The binder covers a patch of dihydrofolate reductase from Pseudomonadota where helices and loops meet, a surface that mixes hydrophobic side chains with polar and charged ones. It is an 82-residue minibinder, and it faces this patch mainly with its third helix.

Target sequence: MRNALIVAMSRNHVIGRNNALPWYLPGDLKYFKQATMGKPILMGRKTFDSIGRPLPGRLNLVITRDDQWEAPTGAVAEPSLESAIHRASAQAELDGAGEIMVIGGGQIYDLALPLIDRMYVTLVHDEVDGDAFFPSVDWSEWEEVGREDFQASGNNPYDYSFVVFDRKDRAK

Starting binder sequence: DEEYRRRQRAFREEALRQLQEMLDVFRRKGLTGTDNFKSLQAAYAVISEALDNVDGPIDEAADKQMKFKYHYLMSELEDYKQ

This is the structural model for those sequences.
Amino acid sequence: MRNALIVAMSRNHVIGRNNALPWYLPGDLKYFKQATMGKPILMGRKTFDSIGRPLPGRLNLVITRDDQWEAPTGAVAEPSLESAIHRASAQAELDGAGEIMVIGGGQIYDLALPLIDRMYVTLVHDEVDGDAFFPSVDWSEWEEVGREDFQASGNNPYDYSFVVFDRKDRAK
Amino acid sequence: DEEYRRRQRAFREEALRQLQEMLDVFRRKGLTGTDNFKSLQAAYAVISEALDNVDGPIDEAADKQMKFKYHYLMSELEDYKQ
């Protein structure tokens, strides 16, 4: 069982602006669906609200300390990252999925990063203005194990890459 | 101001056309009882109200959030157009 995250970020590590993405990349939205389908997805409340609905075909786990927040049908509230990972791992094992997927936002990425084995990163090859950022990463701990590069075209206005990073030695 | 409103009107009109097309696809496929159909109806209602109020006070952050939600929803459902 692997703990993974998926994120799209700019060259200056922006992941959001005004509770939305600062770009429109249809290819990345399609990649996100393909990479997460059939896997539990773990997110904070702001990310859930930004998406605007539970995503079909995936167990939606929303991490919040607010015990008054009622999850809509199709989502489950969890009080902590640890409890969310526990439920997600159990569900992934039942479903034969090989990993669970943390999908944001910035606070959730920051809390989860020490526990992540694999990152699915979309690198948008531009600098953009934003108000949410991916946390600092010690890249010496990570190995690039996959990469696909794309040039800007018709409905995709940015050069971008899908990159997969595996955490190196975890002998601790 | 007037240019911003013109762009917003154009977006909202086009989004409603795309949502109506997708609602019609779901109707033809007998999928009107699904949560996806309810999501399409909700998105249509939100954007329809926004179009009715395009000349009202501008809230750029809310406009961006509405646009993101619309694009996310349509991307998730694009395969149904086959």

Every structure and binding outcome here comes from computational prediction rather than measurement. Each mutant is made from the working design, the best binder so far, and compared with it.

## Mutant 1: Y72A

Introduced into the binder, Y72A gives a predicted affinity that is severely compromised. Binder Tyr72, on helix 3, rests against the target's Leu29, Phe32, Ile51 and Leu55, whereas the alanine mutant cannot be placed reliably. A methyl group is probably too small to cover this hydrophobic cluster. Tyr72 stays.

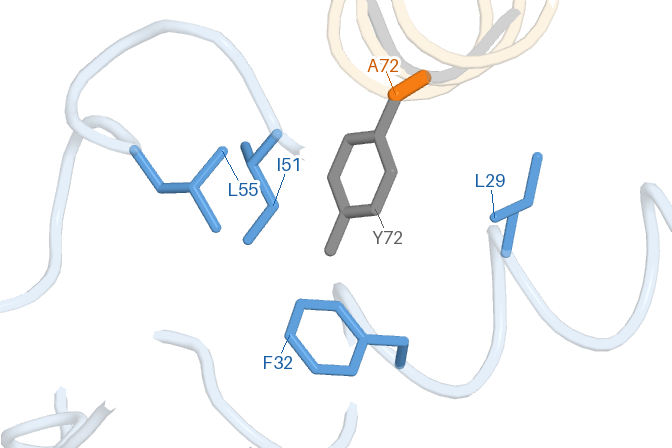
Y72A overlaid on the earlier pose, with the old side chain gray, the new one orange, and target Leu29, Phe32, Ile51 and Leu55 blue. In every panel, a dashed line is a polar contact in that particular model; some don't hold up in repeat predictions, and the text doesn't count them.

## Mutant 2: N36I

The way I see it, N36I is a large loss for predicted binding. Binder Asn36, on helix 2, hydrogen-bonds to target Arg53; with isoleucine, the arrangement of the complex becomes uncertain. A hydrocarbon side chain cannot accept a hydrogen bond from arginine, which may explain the loss. Asn36 is retained.

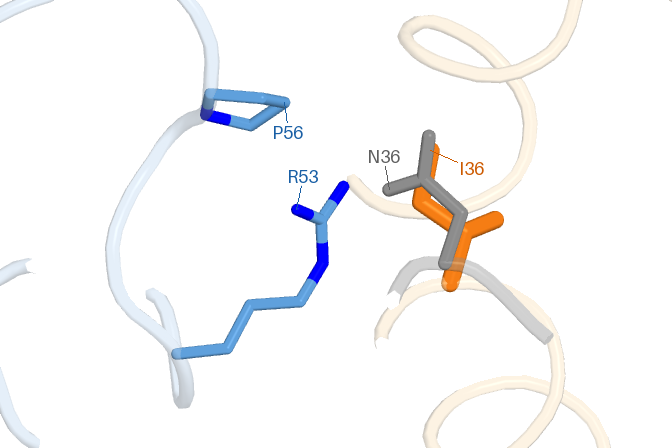
N36I beside target Arg53 and Pro56.

## Mutant 3: D52A

If D52A is engineered into this binder, the target is expected to find it a tighter partner. Neither aspartate nor alanine at this helix 2 position keeps a lasting contact with the target, so the contacts do not explain the gain. Alanine's greater preference for helices may contribute. D52A enters the working design.

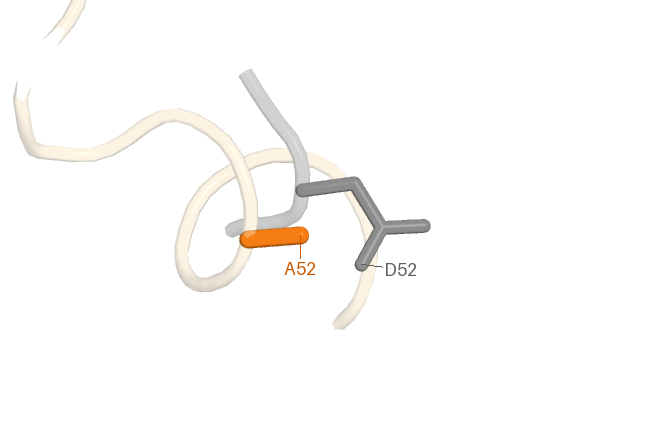
D52A, with no target residue near enough to draw.

## Mutant 4: F68T

Carrying F68T, the binder is predicted to attach to the target much more firmly. On helix 3, Phe68 lies against target Ala20, Leu21 and Ser50. Threonine keeps Ala20 and Leu21, gives up Ser50 and adds a hydrogen bond to the Leu21 backbone. Nearby, binder Tyr72 trades target Leu55 for Leu21, and binder Lys69 loses contact with target Ser50.

I infer that a small side chain with both a methyl and a hydroxyl suits this loop better than a bulky ring, since it can pack while satisfying a backbone polar group. F68T is carried forward.

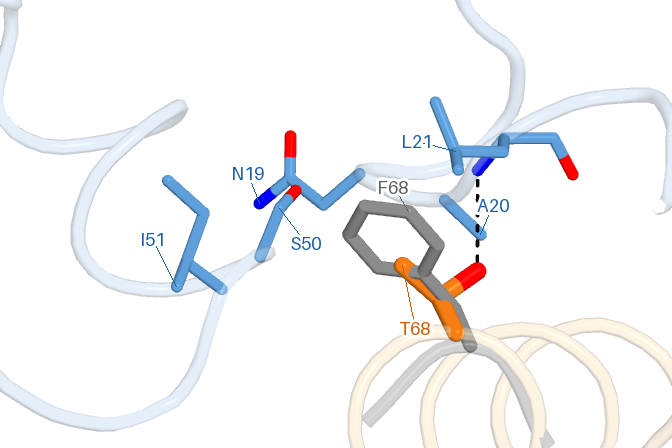
F68T among target Asn19, Ala20, Leu21, Ser50 and Ile51.

## Mutant 5: K67E

If K67E is introduced into the binder, modelled binding to the target improves. This helix 3 position has no persistent target contact before or after, leaving the cause open. The charge reversal might suit a target patch bearing several lysines and arginines, or it might stabilize the binder itself. K67E joins D52A and F68T in the working design.

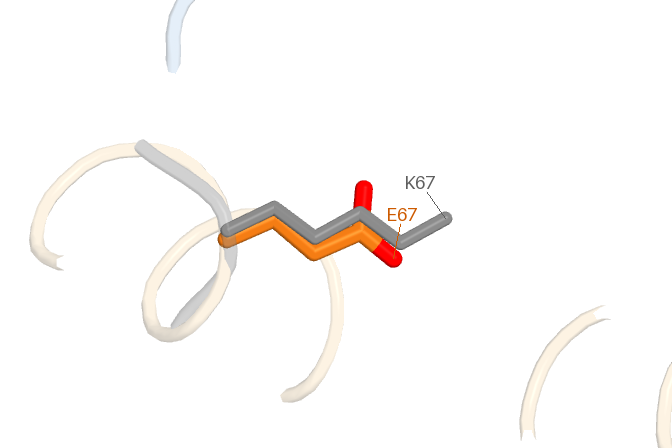
K67E, with no target residue within drawing range.

## Mutant 6: Y72F

Under Y72F, predicted binding to the target is essentially unaffected. Both rings nestle against target Leu21, Leu29, Phe32 and Ile51. Taken with the alanine mutant, this suggests that the ring does the work and the hydroxyl is dispensable. The working design keeps Tyr72.

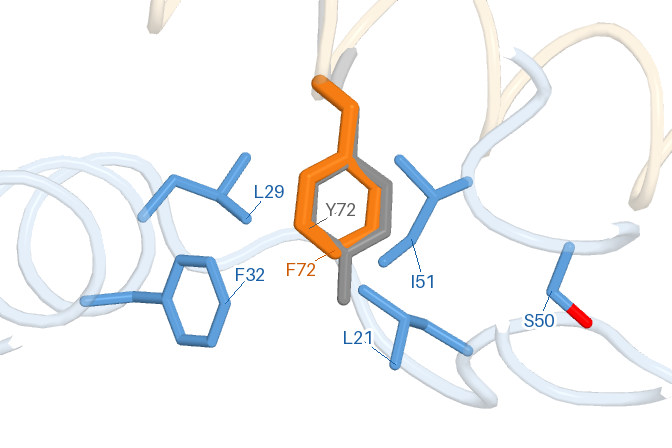
Y72F among target Leu21, Leu29, Phe32, Ser50 and Ile51.

## Mutant 7: H71Y

Introduced into the binder, H71Y gives a computed affinity that is roughly conserved. Binder His71, on helix 3, leans on target Tyr24, and tyrosine does likewise. One flat aromatic ring apparently substitutes for another here. With nothing gained, His71 remains.

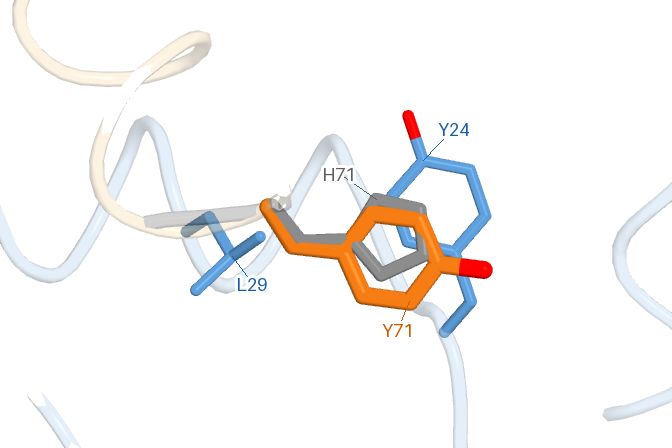
H71Y next to target Tyr24 and Leu29.

## Mutant 8: S75V

As I read the prediction, S75V is a non-event for binding. Binder Ser75, on helix 3, touches target Leu29. Valine also reaches target Lys30, and its backbone hydrogen-bonds to target Lys33, while binder Glu76 shifts its packing from target Leu55 to Pro56. The added contacts bring no evident benefit, and the mutation is set aside.

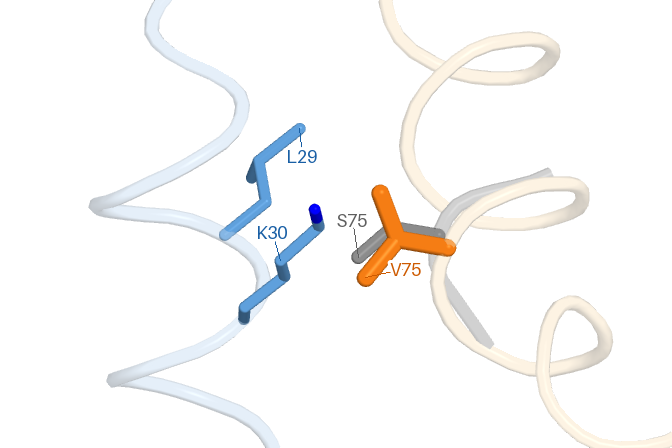
S75V alongside target Leu29 and Lys30.

## Mutant 9: Q65R

If Q65R is engineered into this binder, the target is predicted to find it a largely unchanged partner. Binder Gln65, on helix 3, hydrogen-bonds to the backbone of target Asn18. Arginine preserves that bond and also meets target Asn19, so either long, flexible hydrogen-bond donor seems adequate. Gln65 stays in place.

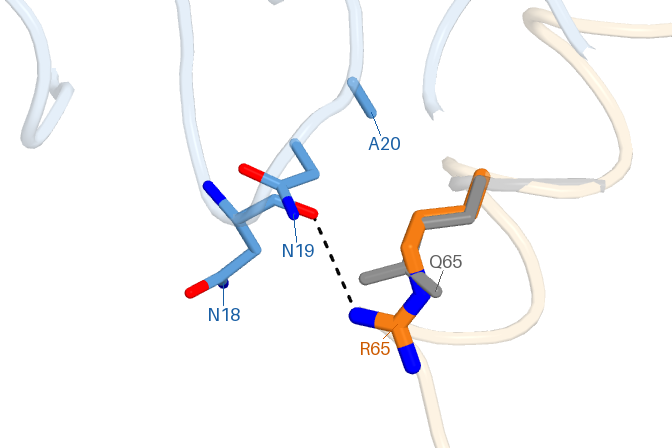
Q65R near target Asn18, Asn19 and Ala20.

## Mutant 10: Q65Y

Carrying Q65Y, the binder is expected to attach less firmly. The bond to the target's Asn18 backbone disappears. Tyrosine instead lies against target Asn19, Asp49 and Ser50 and hydrogen-bonds to the Asp49 backbone. On helix 2, binder Ser39 loses both its hydrogen bond and its packing with target Arg53. The new contacts apparently fail to repay those lost, and the mutant is dropped.

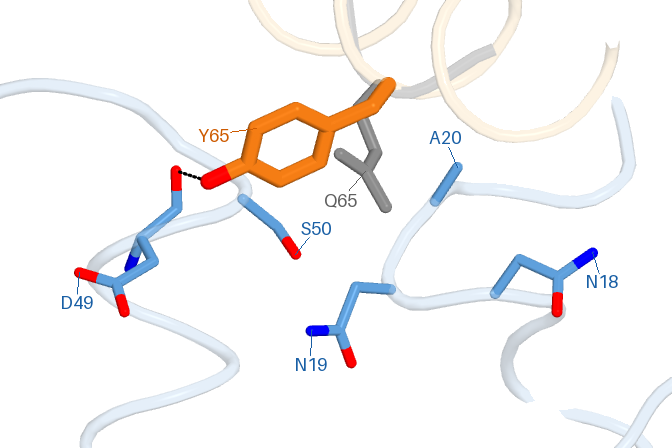
Q65Y with target Asn18, Asn19, Ala20, Asp49 and Ser50.

## Mutant 11: H71R

If H71R is introduced into the binder, predicted binding weakens sharply. Histidine sits against target Tyr24, but arginine yields no dependable model of the complex. Its long, charged side chain may be a poor replacement for the compact ring that histidine and tyrosine both offer. His71 is kept.

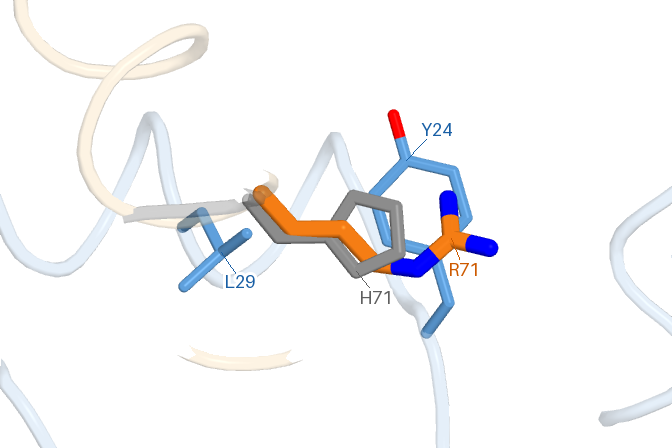
H71R overlaid on the earlier pose, beside target Tyr24 and Leu29.

## Mutant 12: E76W

Under E76W, computed binding to the target is far worse. Binder Glu76, on helix 3, forms a salt bridge with target Arg58, contacts target Lys33 and Leu55, and hydrogen-bonds to Lys33 through its own backbone. The mutant's position on the target is unresolved. Tryptophan removes the negative charge and adds bulk, and either could be responsible. Glu76 remains.

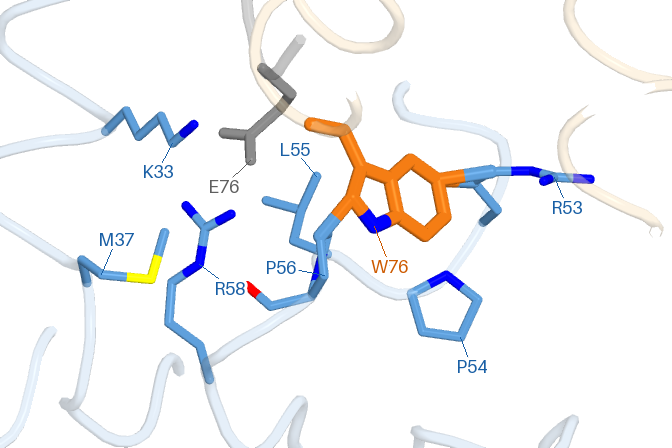
E76W amid target Lys33, Met37, Arg53, Pro54, Leu55, Pro56 and Arg58.

## Mutant 13: S75T

Introduced into the binder, S75T leaves the predicted affinity about where it was. Like valine, threonine retains serine's contact with target Leu29, adds target Lys30 and makes a backbone hydrogen bond to target Lys33. The position seems to accept small side chains with or without a hydroxyl. The working design keeps Ser75.

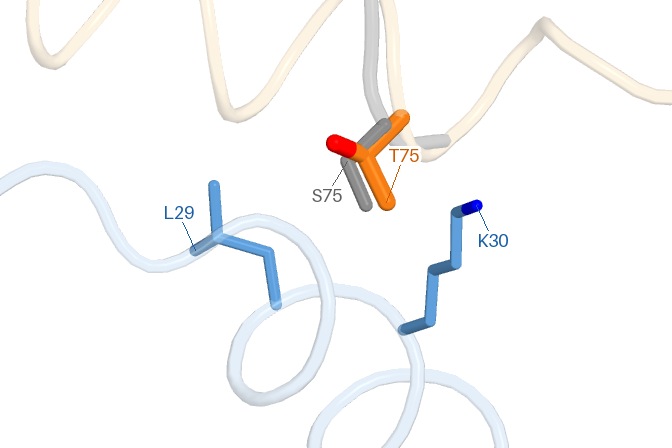
S75T next to target Leu29 and Lys30.

## Mutant 14: E76R

The way I read the model, E76R is a heavy loss for binding. Glutamate's salt bridge to target Arg58 is no longer possible, and no trustworthy bound arrangement emerges. Arginine would bring a positive charge near target Lys33 and Arg58, so repulsion is plausible. Together with the tryptophan mutant, this points to a need for the acidic group, and Glu76 is retained.

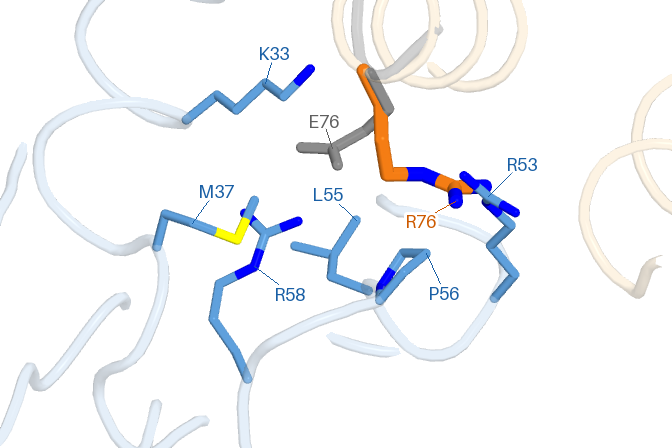
E76R overlaid on the earlier pose, with target Lys33, Met37, Arg53, Leu55, Pro56 and Arg58.

## Mutant 15: H71I

If H71I is engineered into this binder, the target is expected to find it a looser partner. Isoleucine keeps histidine's contact with target Tyr24 and adds Leu21 and Leu29, yet binder Ser39 loses its hydrogen bond and packing with target Arg53. A branched side chain may seat the binder differently from a flat ring, at a cost elsewhere in the interface. The mutation is not adopted.

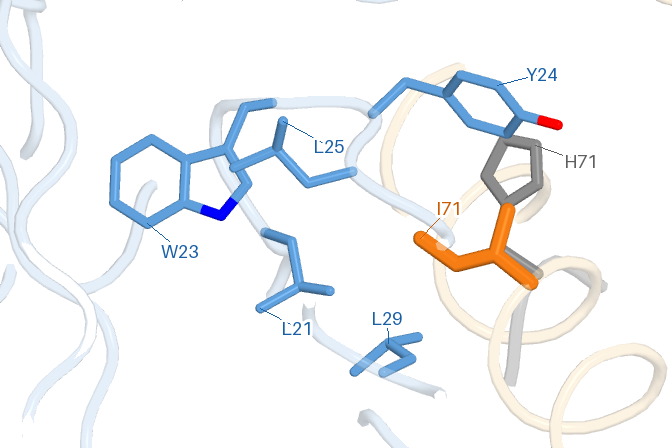
H71I among target Leu21, Trp23, Tyr24, Leu25 and Leu29.

## What the predictions favor

The best design overall is mutant 5, which carries D52A, F68T and K67E. Its predicted binding is far better than that of the starting binder, and its interface is modelled with confidence.

Final binder sequence: DEEYRRRQRAFREEALRQLQEMLDVFRRKGLTGTDNFKSLQAAYAVISEALANVDGPIDEAADKQMETKYHYLMSELEDYKQ

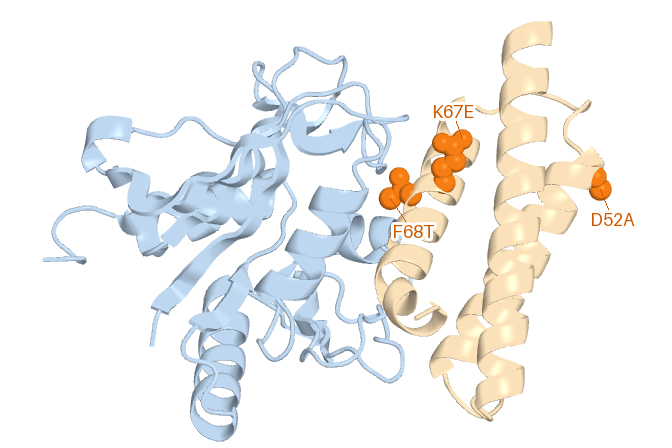
The whole final complex, with the target pale blue, the binder pale orange and the side chains that differ from the start as orange spheres.

The predictions favor a helix that sets an aromatic ring, tyrosine or phenylalanine, at binder position 72 against target Leu21, Leu29, Phe32 and Ile51. Beside it, they favor threonine at 68 to pair with the target's Leu21 backbone, and histidine or tyrosine at 71 against target Tyr24.

Around this center they favor matched polar partners: binder Glu76 for target Arg58 and Lys33, binder Asn36 for target Arg53, and glutamine or arginine at binder position 65 for the target's Asn18 backbone. Binder Ser39 may also matter, since both mutants that give up its Arg53 contact fare worse, although it is never mutated itself. Binder position 75 tolerates serine, valine or threonine, and Ala52 and Glu67 are preferred despite having no steady contact with the target.

The changes to avoid in the binder, according to these predictions, are alanine at 72, isoleucine at 36, phenylalanine at 68, tyrosine at 65, arginine or isoleucine at 71, and tryptophan or arginine at 76. Extra contacts alone do not improve modelled binding, which seems to depend more on keeping the rings seated and the polar groups paired.